# An antibody Fv against a Streptomyces Roadblock/LAMTOR2 protein

The starting design was an antibody Fv lying across two helices and the neighbouring loops of a Streptomyces Roadblock/LAMTOR2 domain-containing protein. All structures and binding outcomes here were computed, and none were measured.

Target: MTIEPRIREELHTLRDQVRHFQGGMVASVDGMVIAHDLPDIEPDGLAALTAAAIGVAKRLTEATGQGSFEESLTRGATGYIAAYSAGRRAVLTAVASTDTNVGRLHLQARKAAERIGALVDTAPHR

Starting design: VH: EVQLQQSGPELVQPGASVKISCKTSGYRQRRHRIHWVKQSHGKSLEWIGGIHMNDGLTSYKQSFKDKATLTVDKSSSTAYMELNSLTSEDSAVYYCATEGLEYWGQGTLVTVSA VL: DILLTQSPAILSVSPGERVSFSCRASQSIDENLHWFQQRINGSPRLLIEYADELESGIPSRFSGSGSGTDFTLTINSVESEDIADYYCQQNEEIPWTFGSGTKLEIK

The predicted pose of the binder on its target:
């Protein structure tokens, strides 16, 4: 894809900007991997899981009248998995340890997701 | 703990090329970026570019795109910067640094003879 | 490119005095402003990241503040070992940029 290296650069920049960032992935809302910089995690499996999790999250925001899905955070014992809408067709997933400043992760990831969304939404369909 | 060891100083003639190495040790994460920074005598620091050790993806400041080439040897945890077509304006100390500019190498002095 | 303007170029103070270094960005960089110390013949050393977070091992007399476009590095009580050049650096957007530096001298 002509945009994949540009999206991968966004993931590398996010790693530079957030102490304790472990990796990221951008996938379509349908769960297809577009680009990633993940640790020892299989990208297709993570993309499928996050698409399912976001589908449920969207139903939660609808059911509670909270508007469109924007982001979610899942905290495990040793780290976080965060997902951010990236334009109309993509989702940015970030993985970070519990040492991460979550506020800073959200700040930087939202900006990255905005730039990634612009790239994906303006890319020609092939 | 974390150390970046750069290759030694270089004295080169105009028009030549030089390749500087930066070896990382003590760094637990293998998915990291190495940045390169130029400091001319009496002048500020200038970011040249960066390279991700895992996949070799590069990012350059536009003014350095035709001057510098960044590469990596993942098996030895070593990053390289090659400077081509050297002029006296390329005489400087060149640093490598880890992501977030947290840890720095000792610097490599490049002197281009007039 | 984001321009970082440091002022003054030189600060000359007596030991024990409080000193402040200014860095102004040409556009908002939120908190993505970092401070470095460089002693003569040394490599840059990270002092403060994200405007106000002191690095491990850096003396508590150093502090940082600011967000957006105006940032300050402060040394509460200057010591002779603080003689160095001080640089600010932003990583809000590529290319990463540095200020021109402020030299600290002890009278």
């Amino acid at each position: 894809m002509t945009i994949e290296p540009r999206i991968r650069e966004e993931l590398h920049t996010l790693r530079d900007q957030v102490r304790h960032f472990q990796g990221g992935m951008v996938a379509s809302v349908d769960g297809m991997v577009i680009a990633h910089d993940l640790p020892d995690i299989e990208p297709d499996g993570l993309a499928a899981l996050t698409a399912a999790a976001i589908g449920v999250a969207k139903r939660l925001t609808e059911a509670t009248g909270q508007g469109s899905f924007e982001e979610s955070l899942t905290r495990g014992a040793t780290g976080y998995i965060a997902a951010y809408s990236a334009g109309r067709r993509a989702v940015l997933t970030a993985v970070a340890s519990t040492d991460t400043n979550v506020g800073r992760l959200h700040l930087q990831a939202r900006k990255a997701a905005e730039r990634i969304g612009a790239l994906v939404d303006t890319a020609p369909h092939r | 703990e974390v150390q970046l060891q750069q290759s030694g100083p270089e004295l080169v003639q105009p028009g030549a090329s030089v390749k500087i190495s930066c070896k990382t040790s003590g760094y637990r994460q293998r998915r990291h970026r190495i940045h390169w920074v130029k400091q001319s005598h009496g002048k500020s620091l200038e970011w040249i570019g960066g390279i991700h050790m895992n996949d070799g993806l590069t990012s350059y400041k536009q003014s350095f795109k035709d001057k510098a080439t960044l590469t990596v040897d993942k098996s030895s945890s070593t990053a390289y910067m090659e400077l081509n077509s050297l002029t006296s304006e390329d005489s400087a100390v060149y640093y490598c640094a880890t992501e977030g500019l947290e840890y720095w190498g000792q610097g490599t002095l490049v002197t281009v003879s007039a | 490119d984001i321009l970082l303007t440091q002022s003054p170029a030189i600060l000359s103070v007596s030991p024990g005095e409080r000193v402040s270094f200014s860095c102004r960005a040409s556009q908002s960089i939120d908190e993505n402003l970092h401070w470095f110390q460089q002693r003569i013949n040394g490599s840059p050393r990270l002092l403060i990241e994200y405007a106000d977070e002191l690095e491990s091992g850096i003396p508590s007399r150093f502090s940082g503040s600011g967000s957006g476009t105006d940032f300050t590095l402060t040394i509460n009580s200057v010591e002779s070992e603080d003689i160095a050049d001080y640089y600010c650096q932003q990583n809000e957007e590529i290319p990463w940029t540095f200020g021109s530096g402020t030299k600290l001298e002890i009278k």

Numbering is sequential along each chain. Antibody residues carry VH or VL, and unprefixed residues belong to the target.

VH covered the first helix, pairing VH D55 with R8 and VH R33 with E9 and D16. VL surrounded Q17 and set acidic side chains against R19, R104 and K111. Each mutant was built on and compared with the reference, the best design up to that point.

## CDR-H2 and the third loops

Here VH D55->L, VL N91->Y and VL I94->K together sharply lowered predicted binding. No reliable pose emerged. Leucine could not reproduce the VH D55 salt bridge to R8 or hydrogen bond to H12, and tyrosine may have crowded Q17, which the VL N91 backbone had bonded. The effects could not be separated.

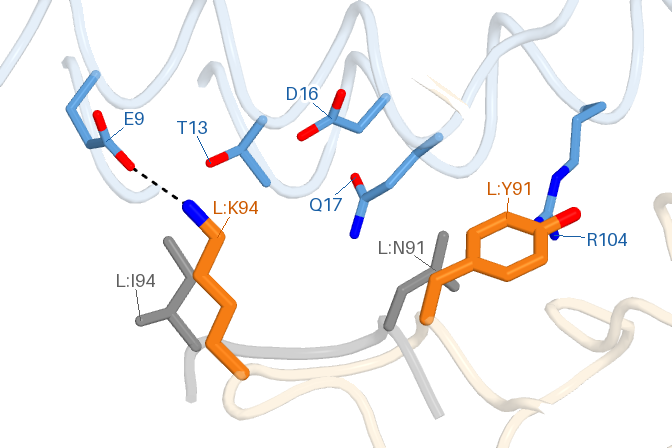
VL N91->Y and VL I94->K near E9, T13, D16 and Q17, with old side chains gray, new ones orange and target residues blue. Only one of the repeated predictions is pictured each time, with dashes for its possible hydrogen bonds; the text goes by what most predictions agree on, which may be fewer bonds.

The VH E102->P mutant was expected to bind about as tightly as the reference. A CDR-H3 salt bridge to R19 gave way to proline packing. R19 also had VL E49 and VL E55 as partners, which may have made this charge dispensable.

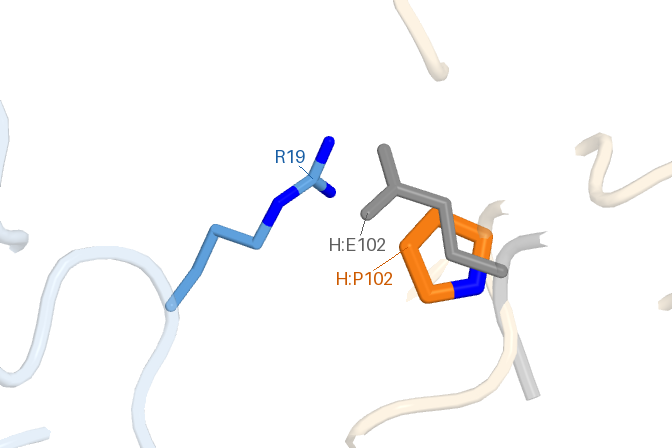
VH E102->P beside R19.

## CDR-L1 and CDR-L2

With VL D30->S, VL N32->P and VL Y50->L, the Fv was predicted to bind far worse, and its placement became uncertain. The original residues had supplied a salt bridge to K111, a hydrogen bond to Q108, and hydrogen bonds to the Q17 and R19 backbone, respectively. Removing that much polar chemistry at once probably undermined the VL side.

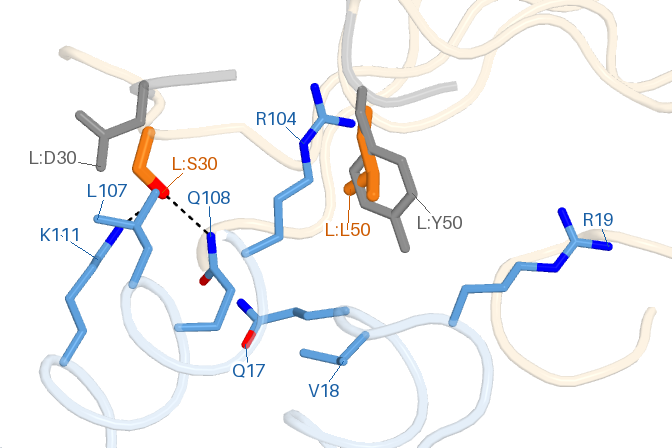
VL Y50->L and VL D30->S near Q17, R19, R104 and K111.

## VH along the first helix

Predicted affinity after VH S59->R was greatly reduced. This CDR-H2 serine had only grazed E9, and although arginine might seem a natural partner for that glutamate, the mutant had no dependable pose. Its bulk or its charge near VH R33 may have interfered, but the contacts did not settle this.

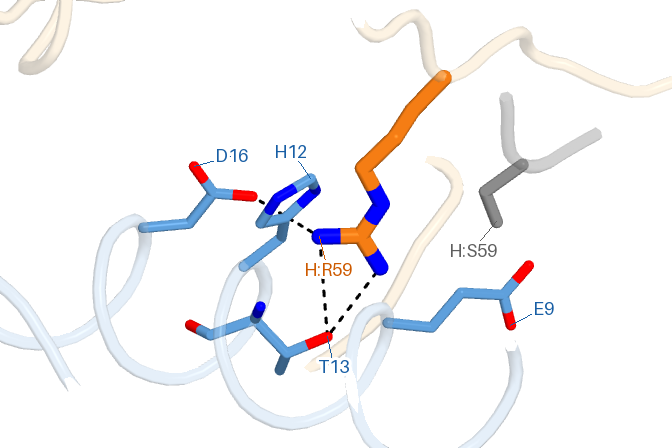
VH S59->R near E9, H12, T13 and D16.

Carrying VH Q29->I, VH R31->Y and VH E99->D, the next mutant bound more readily in the model and became the reference. VH 29 made no lasting contact either way. VH Y31 kept the arginine's backbone hydrogen bond to R15 and packing on P39, while VH D99 still packed on D16, now with their like charges close.

Elsewhere, VH R28 gained a salt bridge to D40 and VH R33 a hydrogen bond to T13, while VH H52 lost its bond to D37. The loops may have settled more favorably, but no single mutation could be credited.

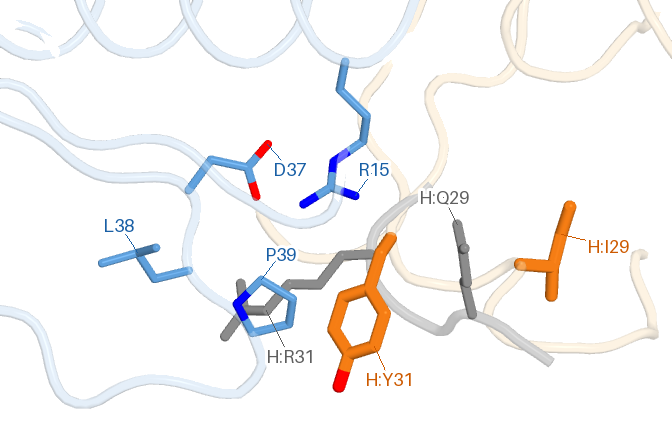
VH R31->Y and VH Q29->I, with R15, D37 and P39.

Here VH R33->G, VH L57->I and VL E49->N greatly weakened predicted binding. Glycine gave up the salt bridges to E9 and D16 and the contacts with H12 and T13. Isoleucine still packed on R8 and H12 but no longer E9, and the framework asparagine lost the salt bridge to R19. I suspected the missing arginine most, though it was never changed alone.

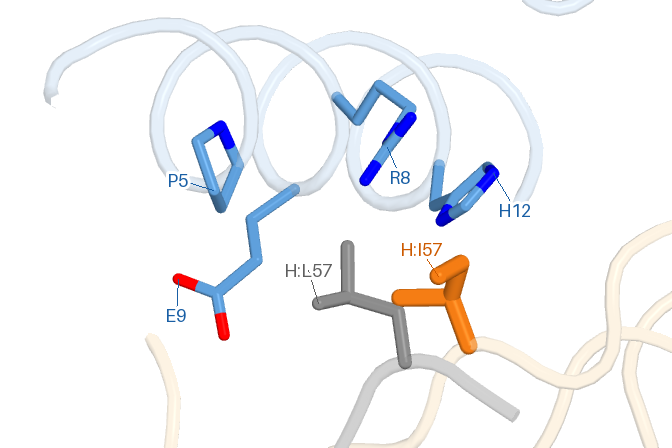
VH L57->I near P5, R8, E9 and H12.

One would have expected the VH Y31->W mutant to bind about as tightly as the reference. Tryptophan kept both the R15 hydrogen bond and the P39 packing. Because that bond came from the antibody backbone, different side chains could presumably support it.

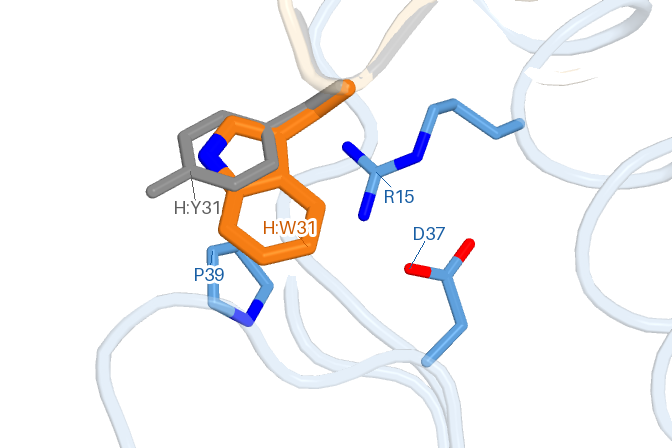
VH Y31->W near R15, D37 and P39.

## Around D16, Q17 and R19

Once VH E102->D, VL N91->A and VL E92->R were made, the Fv was predicted to bind far worse, with no trustworthy pose. VH 102 had already tolerated proline, which pointed toward the CDR-L3 pair. Both had bonded Q17 through their backbones, and arginine put a positive charge where glutamate had paired with K111, plausibly causing repulsion.

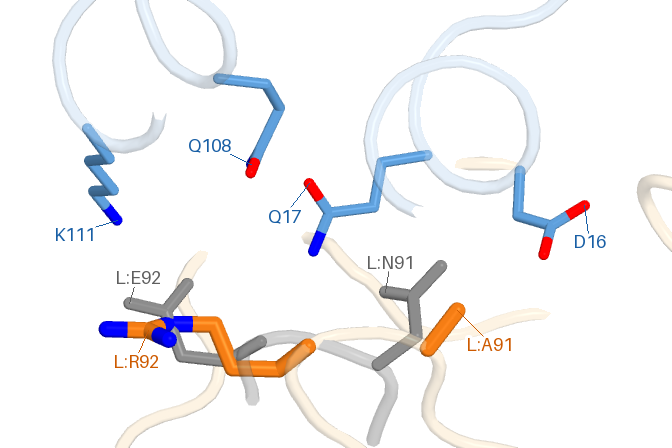
VL E92->R and VL N91->A near D16, Q17, Q108 and K111.

Computed affinity after VH H35->S was reduced. The histidine had hydrogen-bonded to D16, which the shorter serine apparently could not reach. VH G100 also lost its backbone bond to D16, and VH R33 its H12 packing and T13 bond. New VL packing did not compensate, suggesting that the histidine helped organize this polar cluster.

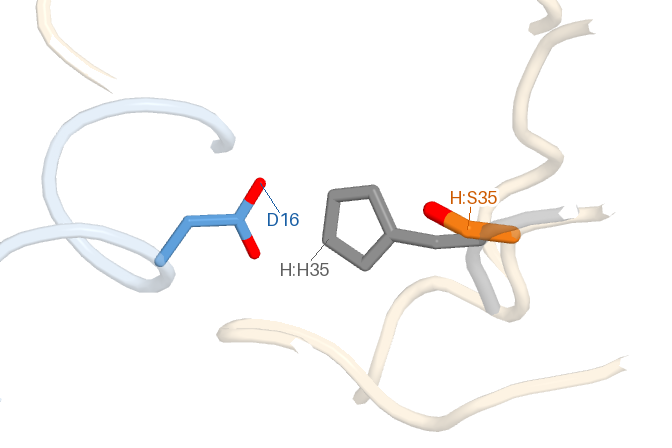
VH H35->S beside D16.

Given VL N32->Q, the Fv was predicted to bind more readily, and this mutant became the reference. Asparagine had hydrogen-bonded to Q108. Glutamine, one methylene longer, packed on Q108 and bonded to the Q17 backbone instead. VL N91 gained a bond to the D16 backbone and packing on Q17, and VL Y50 added packing on R19. The extra reach seemed to draw VL around the end of the helix.

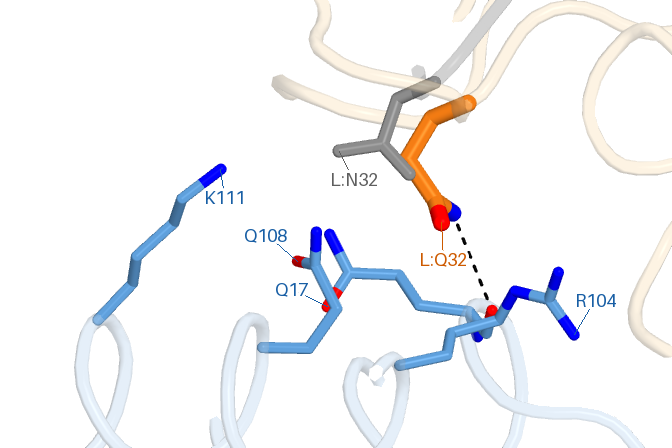
VL N32->Q near Q17, R104, Q108 and K111.

Here VH E102->A kept predicted binding about steady. Alanine lost both the salt bridge and the packing with R19. Taken with the proline result, this suggested that neither contact mattered much.

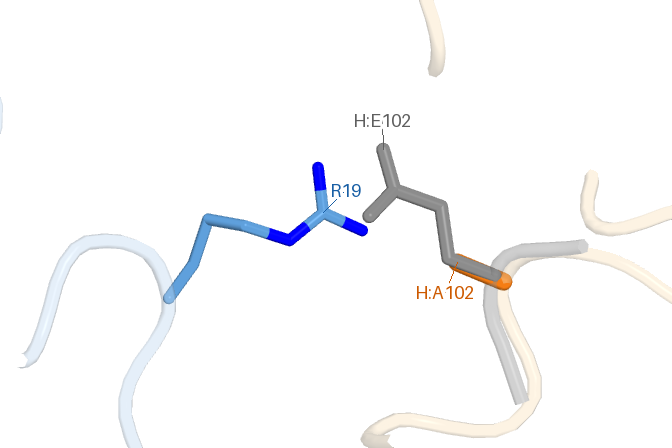
VH E102->A beside R19.

## The start of the first helix and the D40 loop

The VL I94->L mutant was expected to match the reference. Both isomers only brushed E9 and T13, so the swap probably had little to disturb.

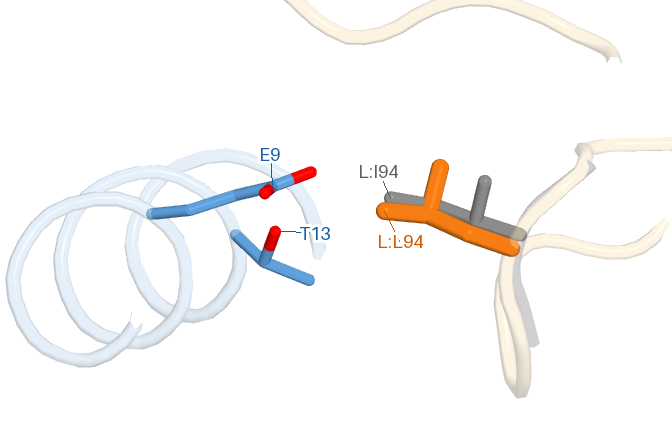
VL I94->L near E9 and T13.

With VH Y31->L, VH D55->Y and VL I94->L, the Fv was predicted to bind far worse. VH L31 kept the earlier contacts and added packing on R15, and the VL mutation had been neutral alone. That left VH Y55 as the likeliest cause: it packed on R8 and H12 but lost the aspartate's salt bridge and hydrogen bond. The VH R33 bridge to E9 also disappeared.

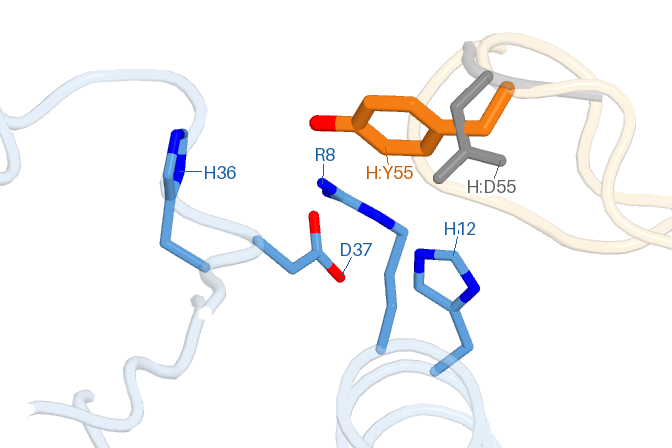
VH D55->Y near R8, H12, H36 and D37.

Predicted affinity after VH R28->N was essentially unchanged. The CDR-H1 salt bridge to D40 vanished with nothing replacing it. Peripheral ion pairs compete with water, which may explain the small cost.

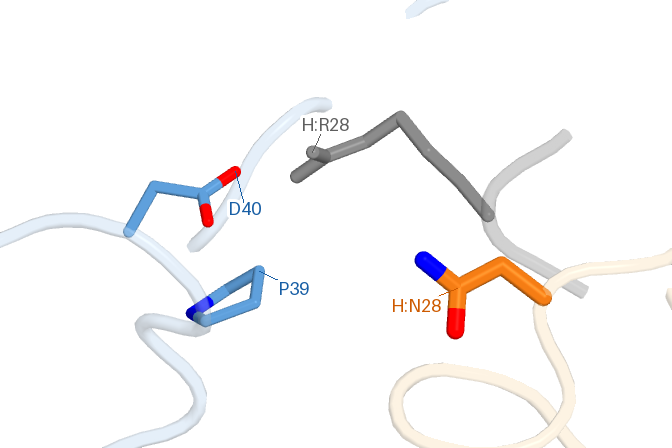
VH R28->N near P39 and D40.

## What the target wants

The best design carried VH Q29->I, VH R31->Y, VH E99->D and VL N32->Q. It had a confidently modelled interface and was predicted to bind far better than the start.

Final design: VH: EVQLQQSGPELVQPGASVKISCKTSGYRIRYHRIHWVKQSHGKSLEWIGGIHMNDGLTSYKQSFKDKATLTVDKSSSTAYMELNSLTSEDSAVYYCATDGLEYWGQGTLVTVSA VL: DILLTQSPAILSVSPGERVSFSCRASQSIDEQLHWFQQRINGSPRLLIEYADELESGIPSRFSGSGSGTDFTLTINSVESEDIADYYCQQNEEIPWTFGSGTKLEIK

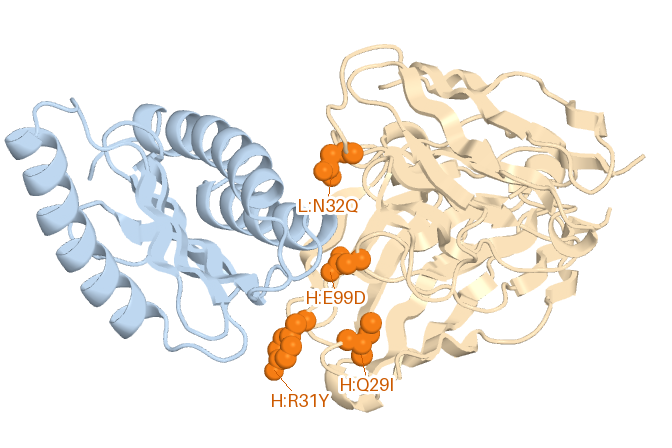
The final complex, with the target pale blue, the Fv pale orange and side chains differing from the start as orange spheres.

The predictions favored a polar grip centered on D16 and Q17. The clearest evidence supported histidine at VH 35, bonding to D16, and glutamine at VL 32, long enough to reach the Q17 backbone.

Combined mutants less directly favored arginine at VH 33 for E9 and D16, and aspartate at VH 55 for R8 and H12. They also supported keeping VL N91 and VL Y50 around Q17, with acids at VL 30 and VL 92 facing K111.

VH 31 accepted either tyrosine or tryptophan against P39, VL 94 either isoleucine or leucine, and the salt bridges from VH 28 and VH 102 were individually dispensable. The predictions argued against arginine at VH 59, shortening VH 35 to serine and, more tentatively, placing positive charge opposite K111 or trading the central charged pairs for hydrophobic packing.